Student: The target is VapC, a bacterial ribonuclease. What is the site like?

Tutor: It spans strands, loops and helices, mixing hydrophobic and charged side chains. All structures and outcomes here are computed, not measured.

Student: The target sequence is: MADVDAAVADTHALMYHASGSPRLGKRAAAHFARCEAREAILYVPVAVIWEVGLLARGARVNLRRPPREFFADLFTNPAYQEYVLTAEQVFDADELRFTRDPFDALIVAAARELGLPLLTRDSDIAGSGAVRTIW

The starting minibinder is: EVNLSPRALRAMRAHEKTFRRLFGGDPEAVRELERATRALSRDPDATPEDVGEAFTRLFRRVRS

Computed backbone of the complex, before any changes:
């Protein structure tokens, strides 16, 4: 298996990692393990941060702490890098027609802007060809 | 002089910012960054993916 040294997280990948879920794909899990060892980089788009906050408020995930504290803790490890949301990404996301989910579109736009693969199990994203995916 | 497409330029700037945040205090790492960005800046055919792969290799070199 060829390891990548940098990738982008989607929301579910991050949540599966945080909860220790066996639903995390084997290649995604390997990348997170390398990040925990500070041997790789994982970008966390602002859209993911936003979506996690919404899921926590809606009781769809249990962070066991406020989202601000969860992410502050995550970003103490420099392998995890917050990735800015820009208007240009919004315009790029608006041109993606494979999804009507604005979070998916913005997350894909961030990965496309960085030229990096996205850690995702989403078959619509993978089938679109808009970005390389790893699971 | 920069000959990158707008999308490749955005990729390069994003990766450069991350690299400087992580390794900006290491003069040898910064010299490697400057060589890599100069080479990329002169490639009008570079895609964002080409830029991402170049920075992935740079991170690997500097980390080891």
């Amino acid at each position: 298996m060829a390891d990548v040294d940098a990738a982008v997280a989607d929301t579910h990948a991050l949540m599966y990692h945080a909860s220790g879920s066996p639903r995390l794909g084997k290649r995604a899990a390997a990348h997170f393990a390398r990040c925990e060892a500070r041997e790789a980089i994982l970008y966390v788009p602002v859209a993911v941060i936003w979506e996690v906050g919404l899921l926590a408020r809606g009781a769809r995930v249990n962070l066991r702490r406020p989202p601000r504290e969860f992410f502050a803790d995550l970003f103490t490890n420099p392998a995890y890098q917050e990735y800015v949301l820009t208007a240009e990404q919004v315009f790029d996301a608006d041109e993606l027609r494979f999804t009507r989910d604005p979070f998916d579109a913005l997350i894909v736009a961030a990965a496309r802007e960085l030229g990096l693969p996205l850690l995702t199990r989403d078959s619509d994203i993978a089938g679109s060809g808009a970005v390389r995916t790893i699971w | 002089e920069v000959n990158l497409s707008p999308r490749a330029l955005r990729a390069m700037r994003a990766h450069e910012k991350t690299f400087r945040r992580l390794f900006g205090g290491d003069p040898e790492a910064v010299r490697e960054l400057e060589r890599a960005t100069r080479a990329l800046s002169r490639d009008p055919d570079a895609t964002p993916e080409d830029v991402g792969e170049a920075f992935t290799r740079l991170f690997r070199r500097v980390r080891s």

The first candidate changes binder Arg10 to Thr, His15 to Asp and Arg63 to His. On the target, Arg10 pairs with Glu88, Asp92 and Glu113, His15 touches Leu114 and Leu116, and Arg63 contacts Asp5 and Glu39. What happens?

Tutor: Predicted affinity falls sharply, and the binder cannot be placed reliably. Lost salt bridges may contribute. The starting design remains our baseline, the best so far, on which each candidate builds.

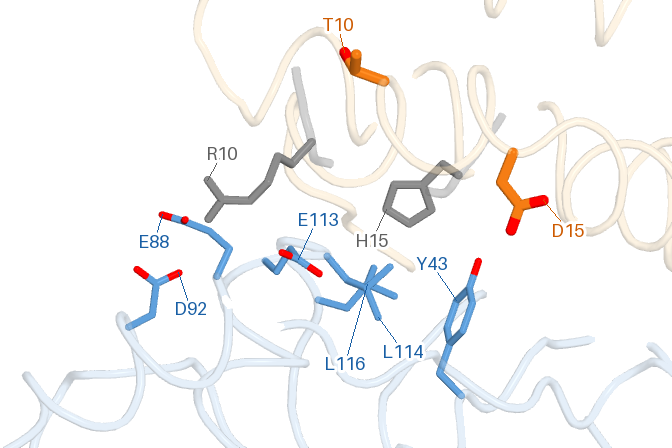
Arg10 to Thr and His15 to Asp, overlaid on the baseline pose near target Glu113 and Leu114, with old side chains gray, new ones orange and target residues blue. Each close-up shows one of several predicted models, with close polar atoms joined by dashes; the description keeps to bonds found in a majority of the models.

Student: What about Glu49 to Ser, Phe59 to Val and Arg63 to Ile? The originals touch target Gly115, Ile41, and Asp5 plus Glu39, respectively.

Tutor: Predicted affinity decreases. Val59 still meets Ile41 and Ile63 meets Glu39, but Ser49 only grazes Gly115, and a salt bridge to Asp5 disappears. These losses may add up.

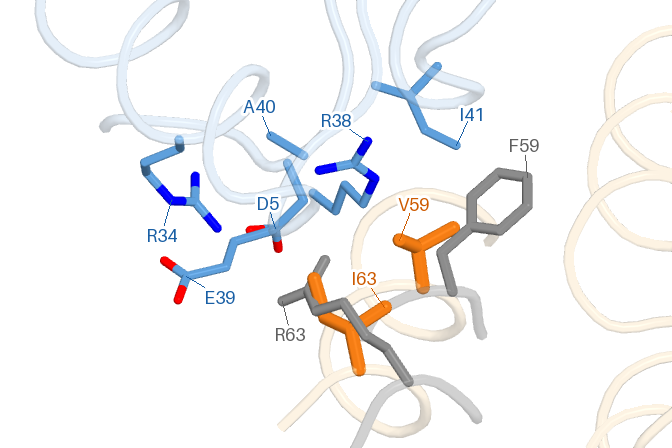
Arg63 to Ile and Phe59 to Val, near target Asp5, Glu39 and Ile41.

Student: And His15 to Leu alone? This first-helix histidine hydrogen-bonds to the target's Leu114 backbone and rests against Leu116.

Tutor: The model finds it far less likely to bind, with no dependable pose. Leucine's side chain cannot hydrogen-bond, which suggests hydrophobic bulk is insufficient here.

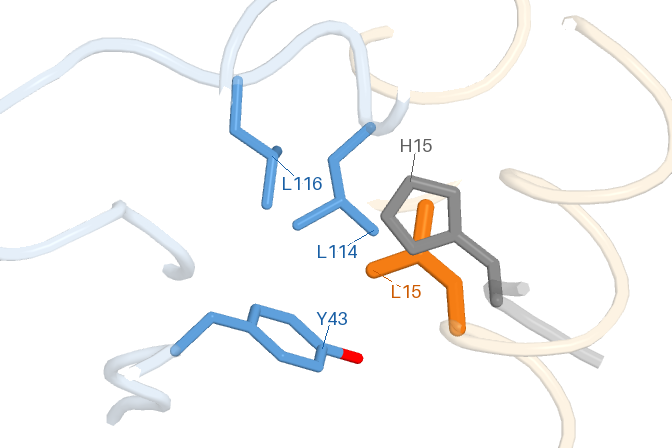
His15 to Leu, near target Tyr43, Leu114 and Leu116.

Student: Suppose we change Thr18 to Ala and Gly52 to Val? Thr18 hydrogen-bonds to target Tyr43 and touches Gln81; Gly52, in the third helix, skims target Leu114 through Leu116.

Tutor: Predicted affinity rises, making this the baseline. Ala18 sits against target Ile41, Tyr43 and Gln81, and Val52 against Gly115 and Leu116. Binder His15 and the Ala14 backbone now hydrogen-bond to Tyr43. Either mutation could be improving the fit.

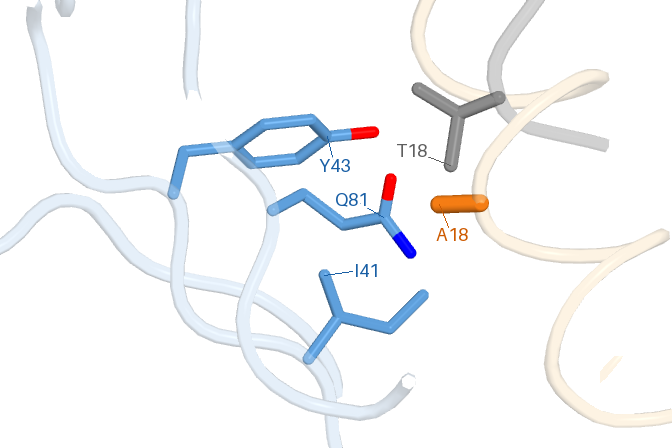
Thr18 to Ala, near target Ile41, Tyr43 and Gln81.

Student: How about Arg7 to Lys, Pro48 to Arg and Phe59 to Glu? Arg7 bonds to the target's Arg112 backbone, Pro48 brushes that region, and Phe59 contacts target Asp5, Glu39 and Ile41.

Tutor: A much weaker binder is expected, and its placement is uncertain. Glu59 might be repelled by Asp5 and Glu39, though its effect isn't isolated.

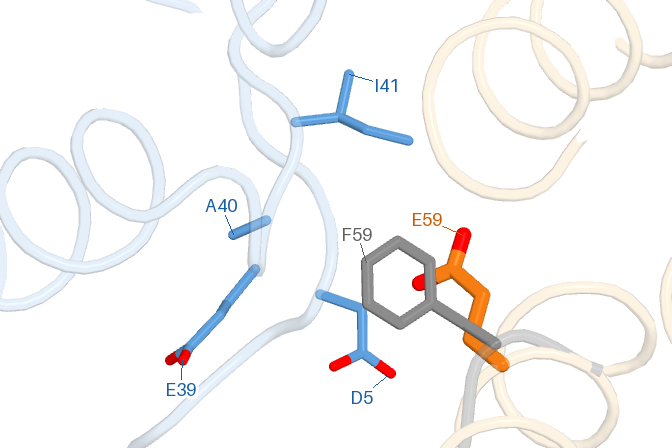
Phe59 to Glu, near target Asp5, Glu39 and Ile41.

Student: Then Val52 to Ala, Phe59 to Gln and Arg63 to Leu? Val52 touches target Gly115 and Leu116, Phe59 has the partners just named, and Arg63 pairs with target Glu39 near Arg34.

Tutor: Predicted affinity increases, and all three carry forward. Ala52 keeps both contacts, Gln59 hydrogen-bonds to the Asp5 backbone, and Leu63 leans on Glu39. The new bond and relief from Arg34's positive charge may both help.

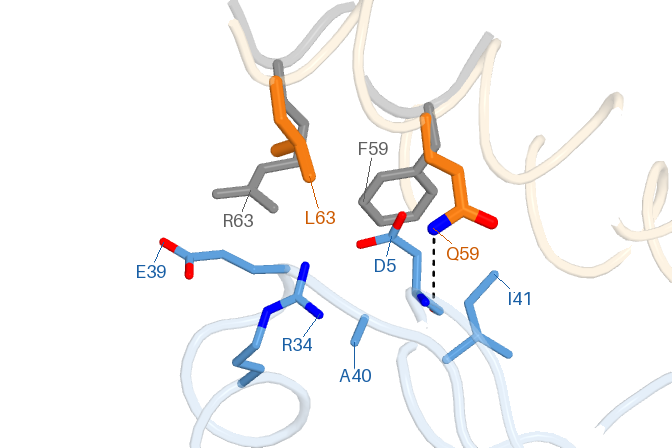
Phe59 to Gln and Arg63 to Leu, near target Asp5, Arg34 and Glu39.

Student: What does Arg13 to Glu do? Arg13 has no consistent target partner.

Tutor: Predicted affinity falls. Glu13 has no partner either, and binder His15 loses its packing against target Tyr43. Direct contacts don't explain this.

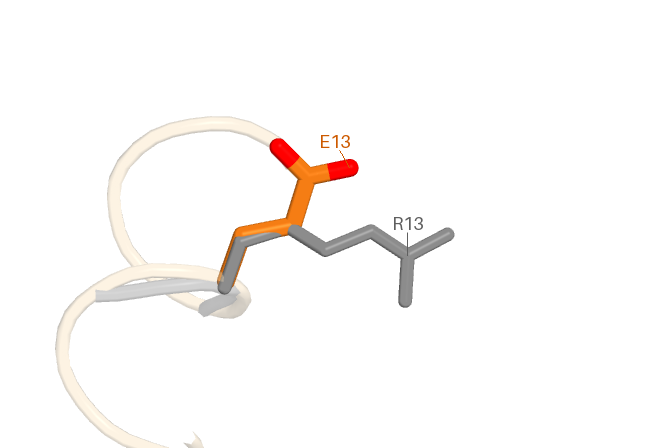
Arg13 to Glu, with no target residue close enough to draw.

Student: And His15 to Leu with Arg60 to Asp? His15 now engages target Tyr43, Leu114 and Leu116, while Arg60 bonds to target Asp3 and Asp5.

Tutor: Predicted affinity falls steeply, leaving no trustworthy pose. Leu15 is already damaging alone, and Asp60 probably adds repulsion from the target's aspartates.

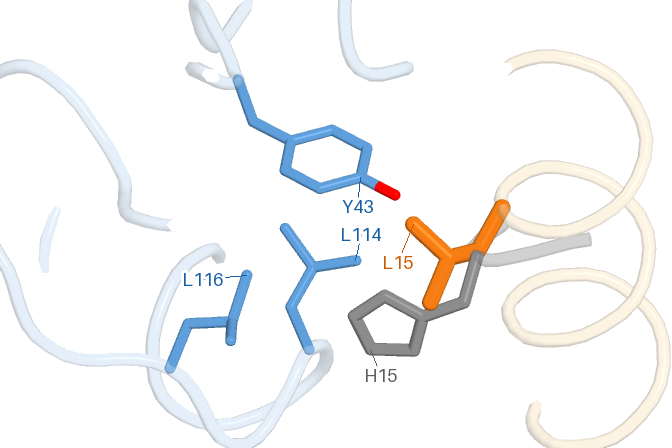
His15 to Leu, overlaid on the baseline pose near target Tyr43, Leu114 and Leu116.

Student: What of Arg10 to Tyr with Ala11 to Lys? Arg10 touches target Glu88 and pairs with Glu113; Ala11 grazes target Glu113 and Leu114.

Tutor: By the model, binding is much less likely, and no clear arrangement emerges. Tyrosine cannot form the salt bridge, and lysine may crowd the interface.

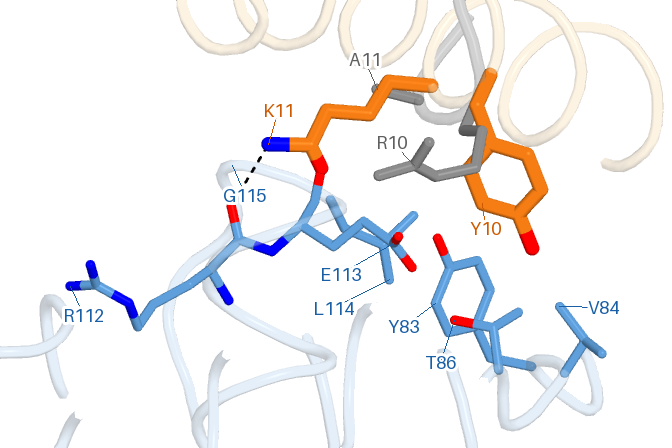
Ala11 to Lys and Arg10 to Tyr, near target Tyr83, Glu113 and Leu114.

Student: And Arg10 to Tyr with Ala18 to Lys? Arg10 has those same glutamate partners, and Ala18 lies against target Ile41, Tyr43 and Gln81.

Tutor: Predicted affinity decreases greatly, again without a reliable pose. Lysine may not fit alanine's snug spot, but Tyr10 could account for both results.

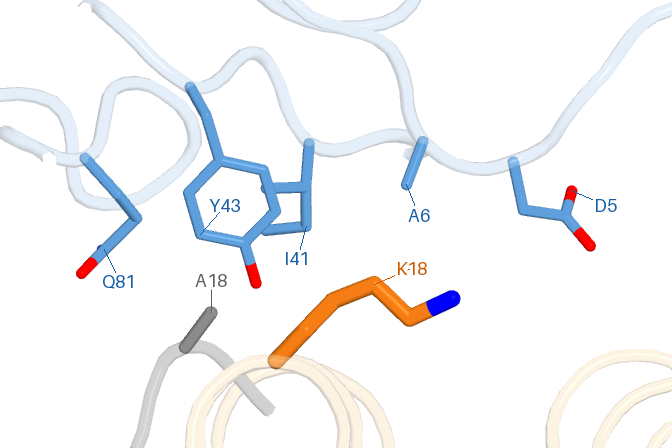
Ala18 to Lys, near target Ile41, Tyr43 and Gln81.

Student: Consider Arg21 to Leu, Leu22 to Ala and Ala52 to Gly. On the target, Arg21 hydrogen-bonds to Phe75 and Gln81, Leu22 contacts Arg38, Ile41, Pro78 and Ala79, and Ala52 meets Gly115 and Leu116.

Tutor: This is expected to be a far weaker binder. Leu21 and Gly52 hardly reach the target, and Ala22 retains only Ile41. Lost hydrogen bonds and thinner packing probably share the blame.

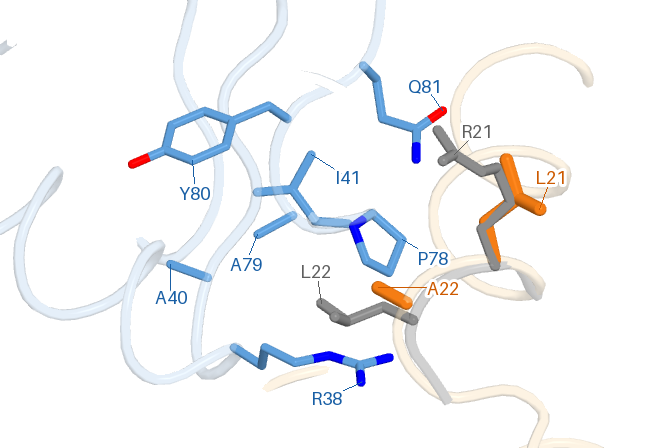
Leu22 to Ala and Arg21 to Leu, near target Ile41, Pro78 and Gln81.

Student: What about Ala14 to Gly and Phe23 to Tyr? Ala14 rests on target Tyr83 and bonds through its backbone to Tyr43; Phe23 brushes target Arg38.

Tutor: Predicted affinity decreases. Tyr23 stays peripheral, Gly14 makes only faint contact, and binder His15 loses its hold on Tyr43. Glycine may loosen the helix and its packing.

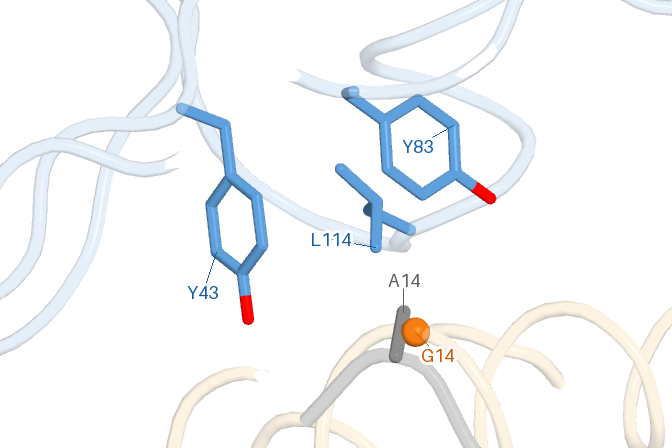
Ala14 to Gly, near target Tyr43, Tyr83 and Leu114.

Student: And Thr37 to Val? Thr37, in the second helix, makes no lasting target contact.

Tutor: Predicted affinity is essentially unchanged, presumably because valine also stays out of the interface. The baseline keeps threonine.

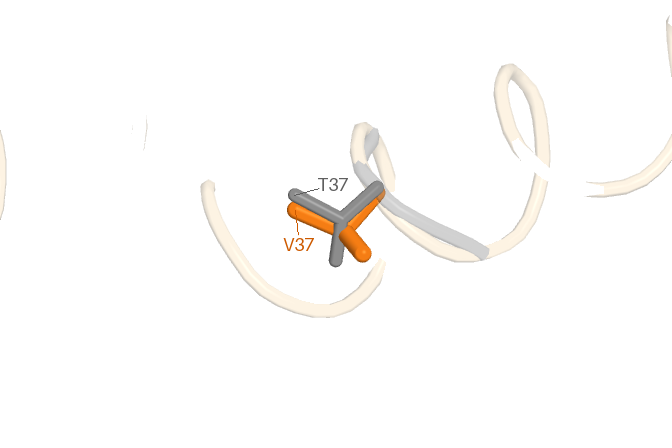
Thr37 to Val, with no target residue near enough to show.

Student: How do Ala14 to Trp, His15 to Trp and Glu49 to Leu fare? Ala14 and His15 sit among target Tyr43, Tyr83, Leu114 and Leu116, and Glu49 touches target Gly115.

Tutor: The candidate is far less likely to bind, by the model, and finds no convincing placement. Two tryptophans plausibly overfill this close-fitting region.

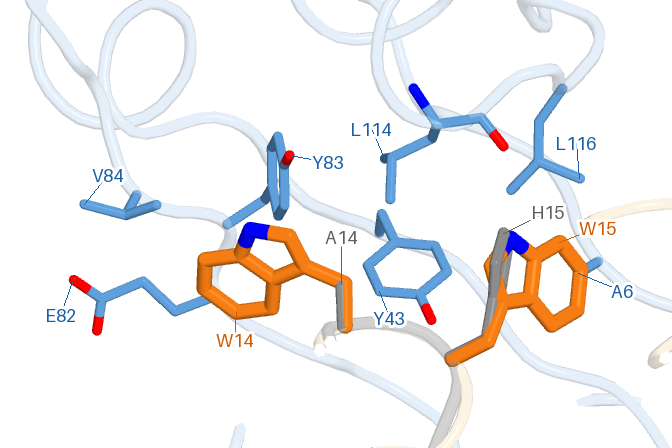
Ala14 to Trp and His15 to Trp, overlaid on the baseline pose near target Tyr43, Tyr83 and Leu114.

Student: What about Thr56 to Ser? Thr56 only skims target Asp5.

Tutor: Predicted affinity rises, and serine joins the baseline. It nestles against Asp5 and hydrogen-bonds to it, perhaps because losing the methyl group lets the hydroxyl orient better.

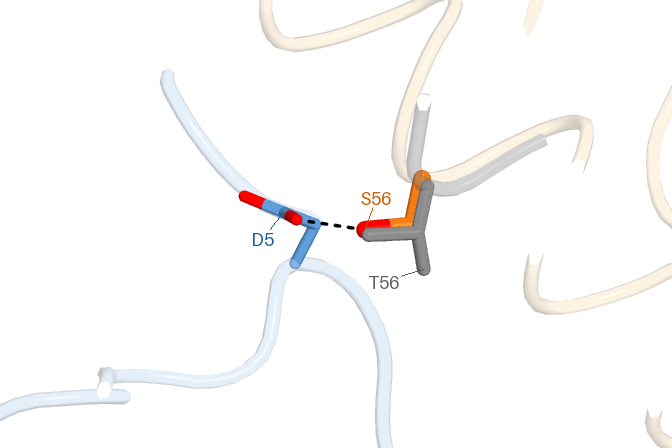
Thr56 to Ser, beside target Asp5.

Student: And Arg7 to Tyr, Glu49 to His and Arg60 to Val? The arginines form salt bridges with target Asp92 and Asp5, respectively, and Glu49 meets target Gly115.

Tutor: A weaker binder is expected. Each replacement scarcely reaches the old partner, and binder His15 loses packing against target Tyr43. The missing salt bridges are a likely cause.

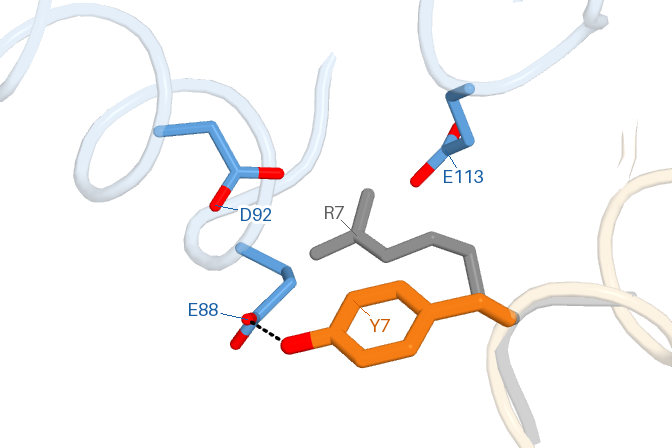
Arg7 to Tyr, near target Glu88, Asp92 and Glu113.

Student: Which design is best overall?

Tutor: The one combining Thr18 to Ala, Gly52 to Ala, Thr56 to Ser, Phe59 to Gln and Arg63 to Leu. Its predicted affinity is far above the start's, and its interface is confidently modelled.

Its sequence is: EVNLSPRALRAMRAHEKAFRRLFGGDPEAVRELERATRALSRDPDATPEDVAEAFSRLQRRVLS

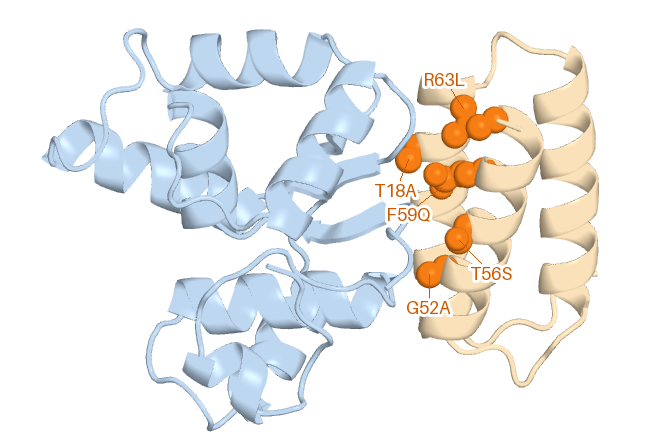
The final complex, with the target pale blue, the binder pale orange and side chains that differ from the start as orange spheres.

Student: So what does this target want from a binder?

Tutor: In the binder's first helix, the predictions favor His15, hydrogen-bonding to target Tyr43 and the Leu114 backbone, flanked by compact Ala14 and Ala18. Binder Arg21 adds hydrogen bonds to the target backbone, and Leu22 supplies hydrophobic packing against target Ile41 and Pro78. Arginines at binder positions 7, 10 and 60 complement target Asp92, Glu113 and Asp5.

In the third helix, they favor a small hydrophobic residue at 52 against target Leu116, neutral polar Ser56 and Gln59 at target Asp5, and Leu63 beside target Glu39.

They argue against replacing His15, putting bulk at 14 or 18, trimming 14, 22 or 52 further, and placing acids at 13, 59 or 60. Of these preferences, only those at 13, 15 and 56 rest on single mutations; the others are inferred from combinations.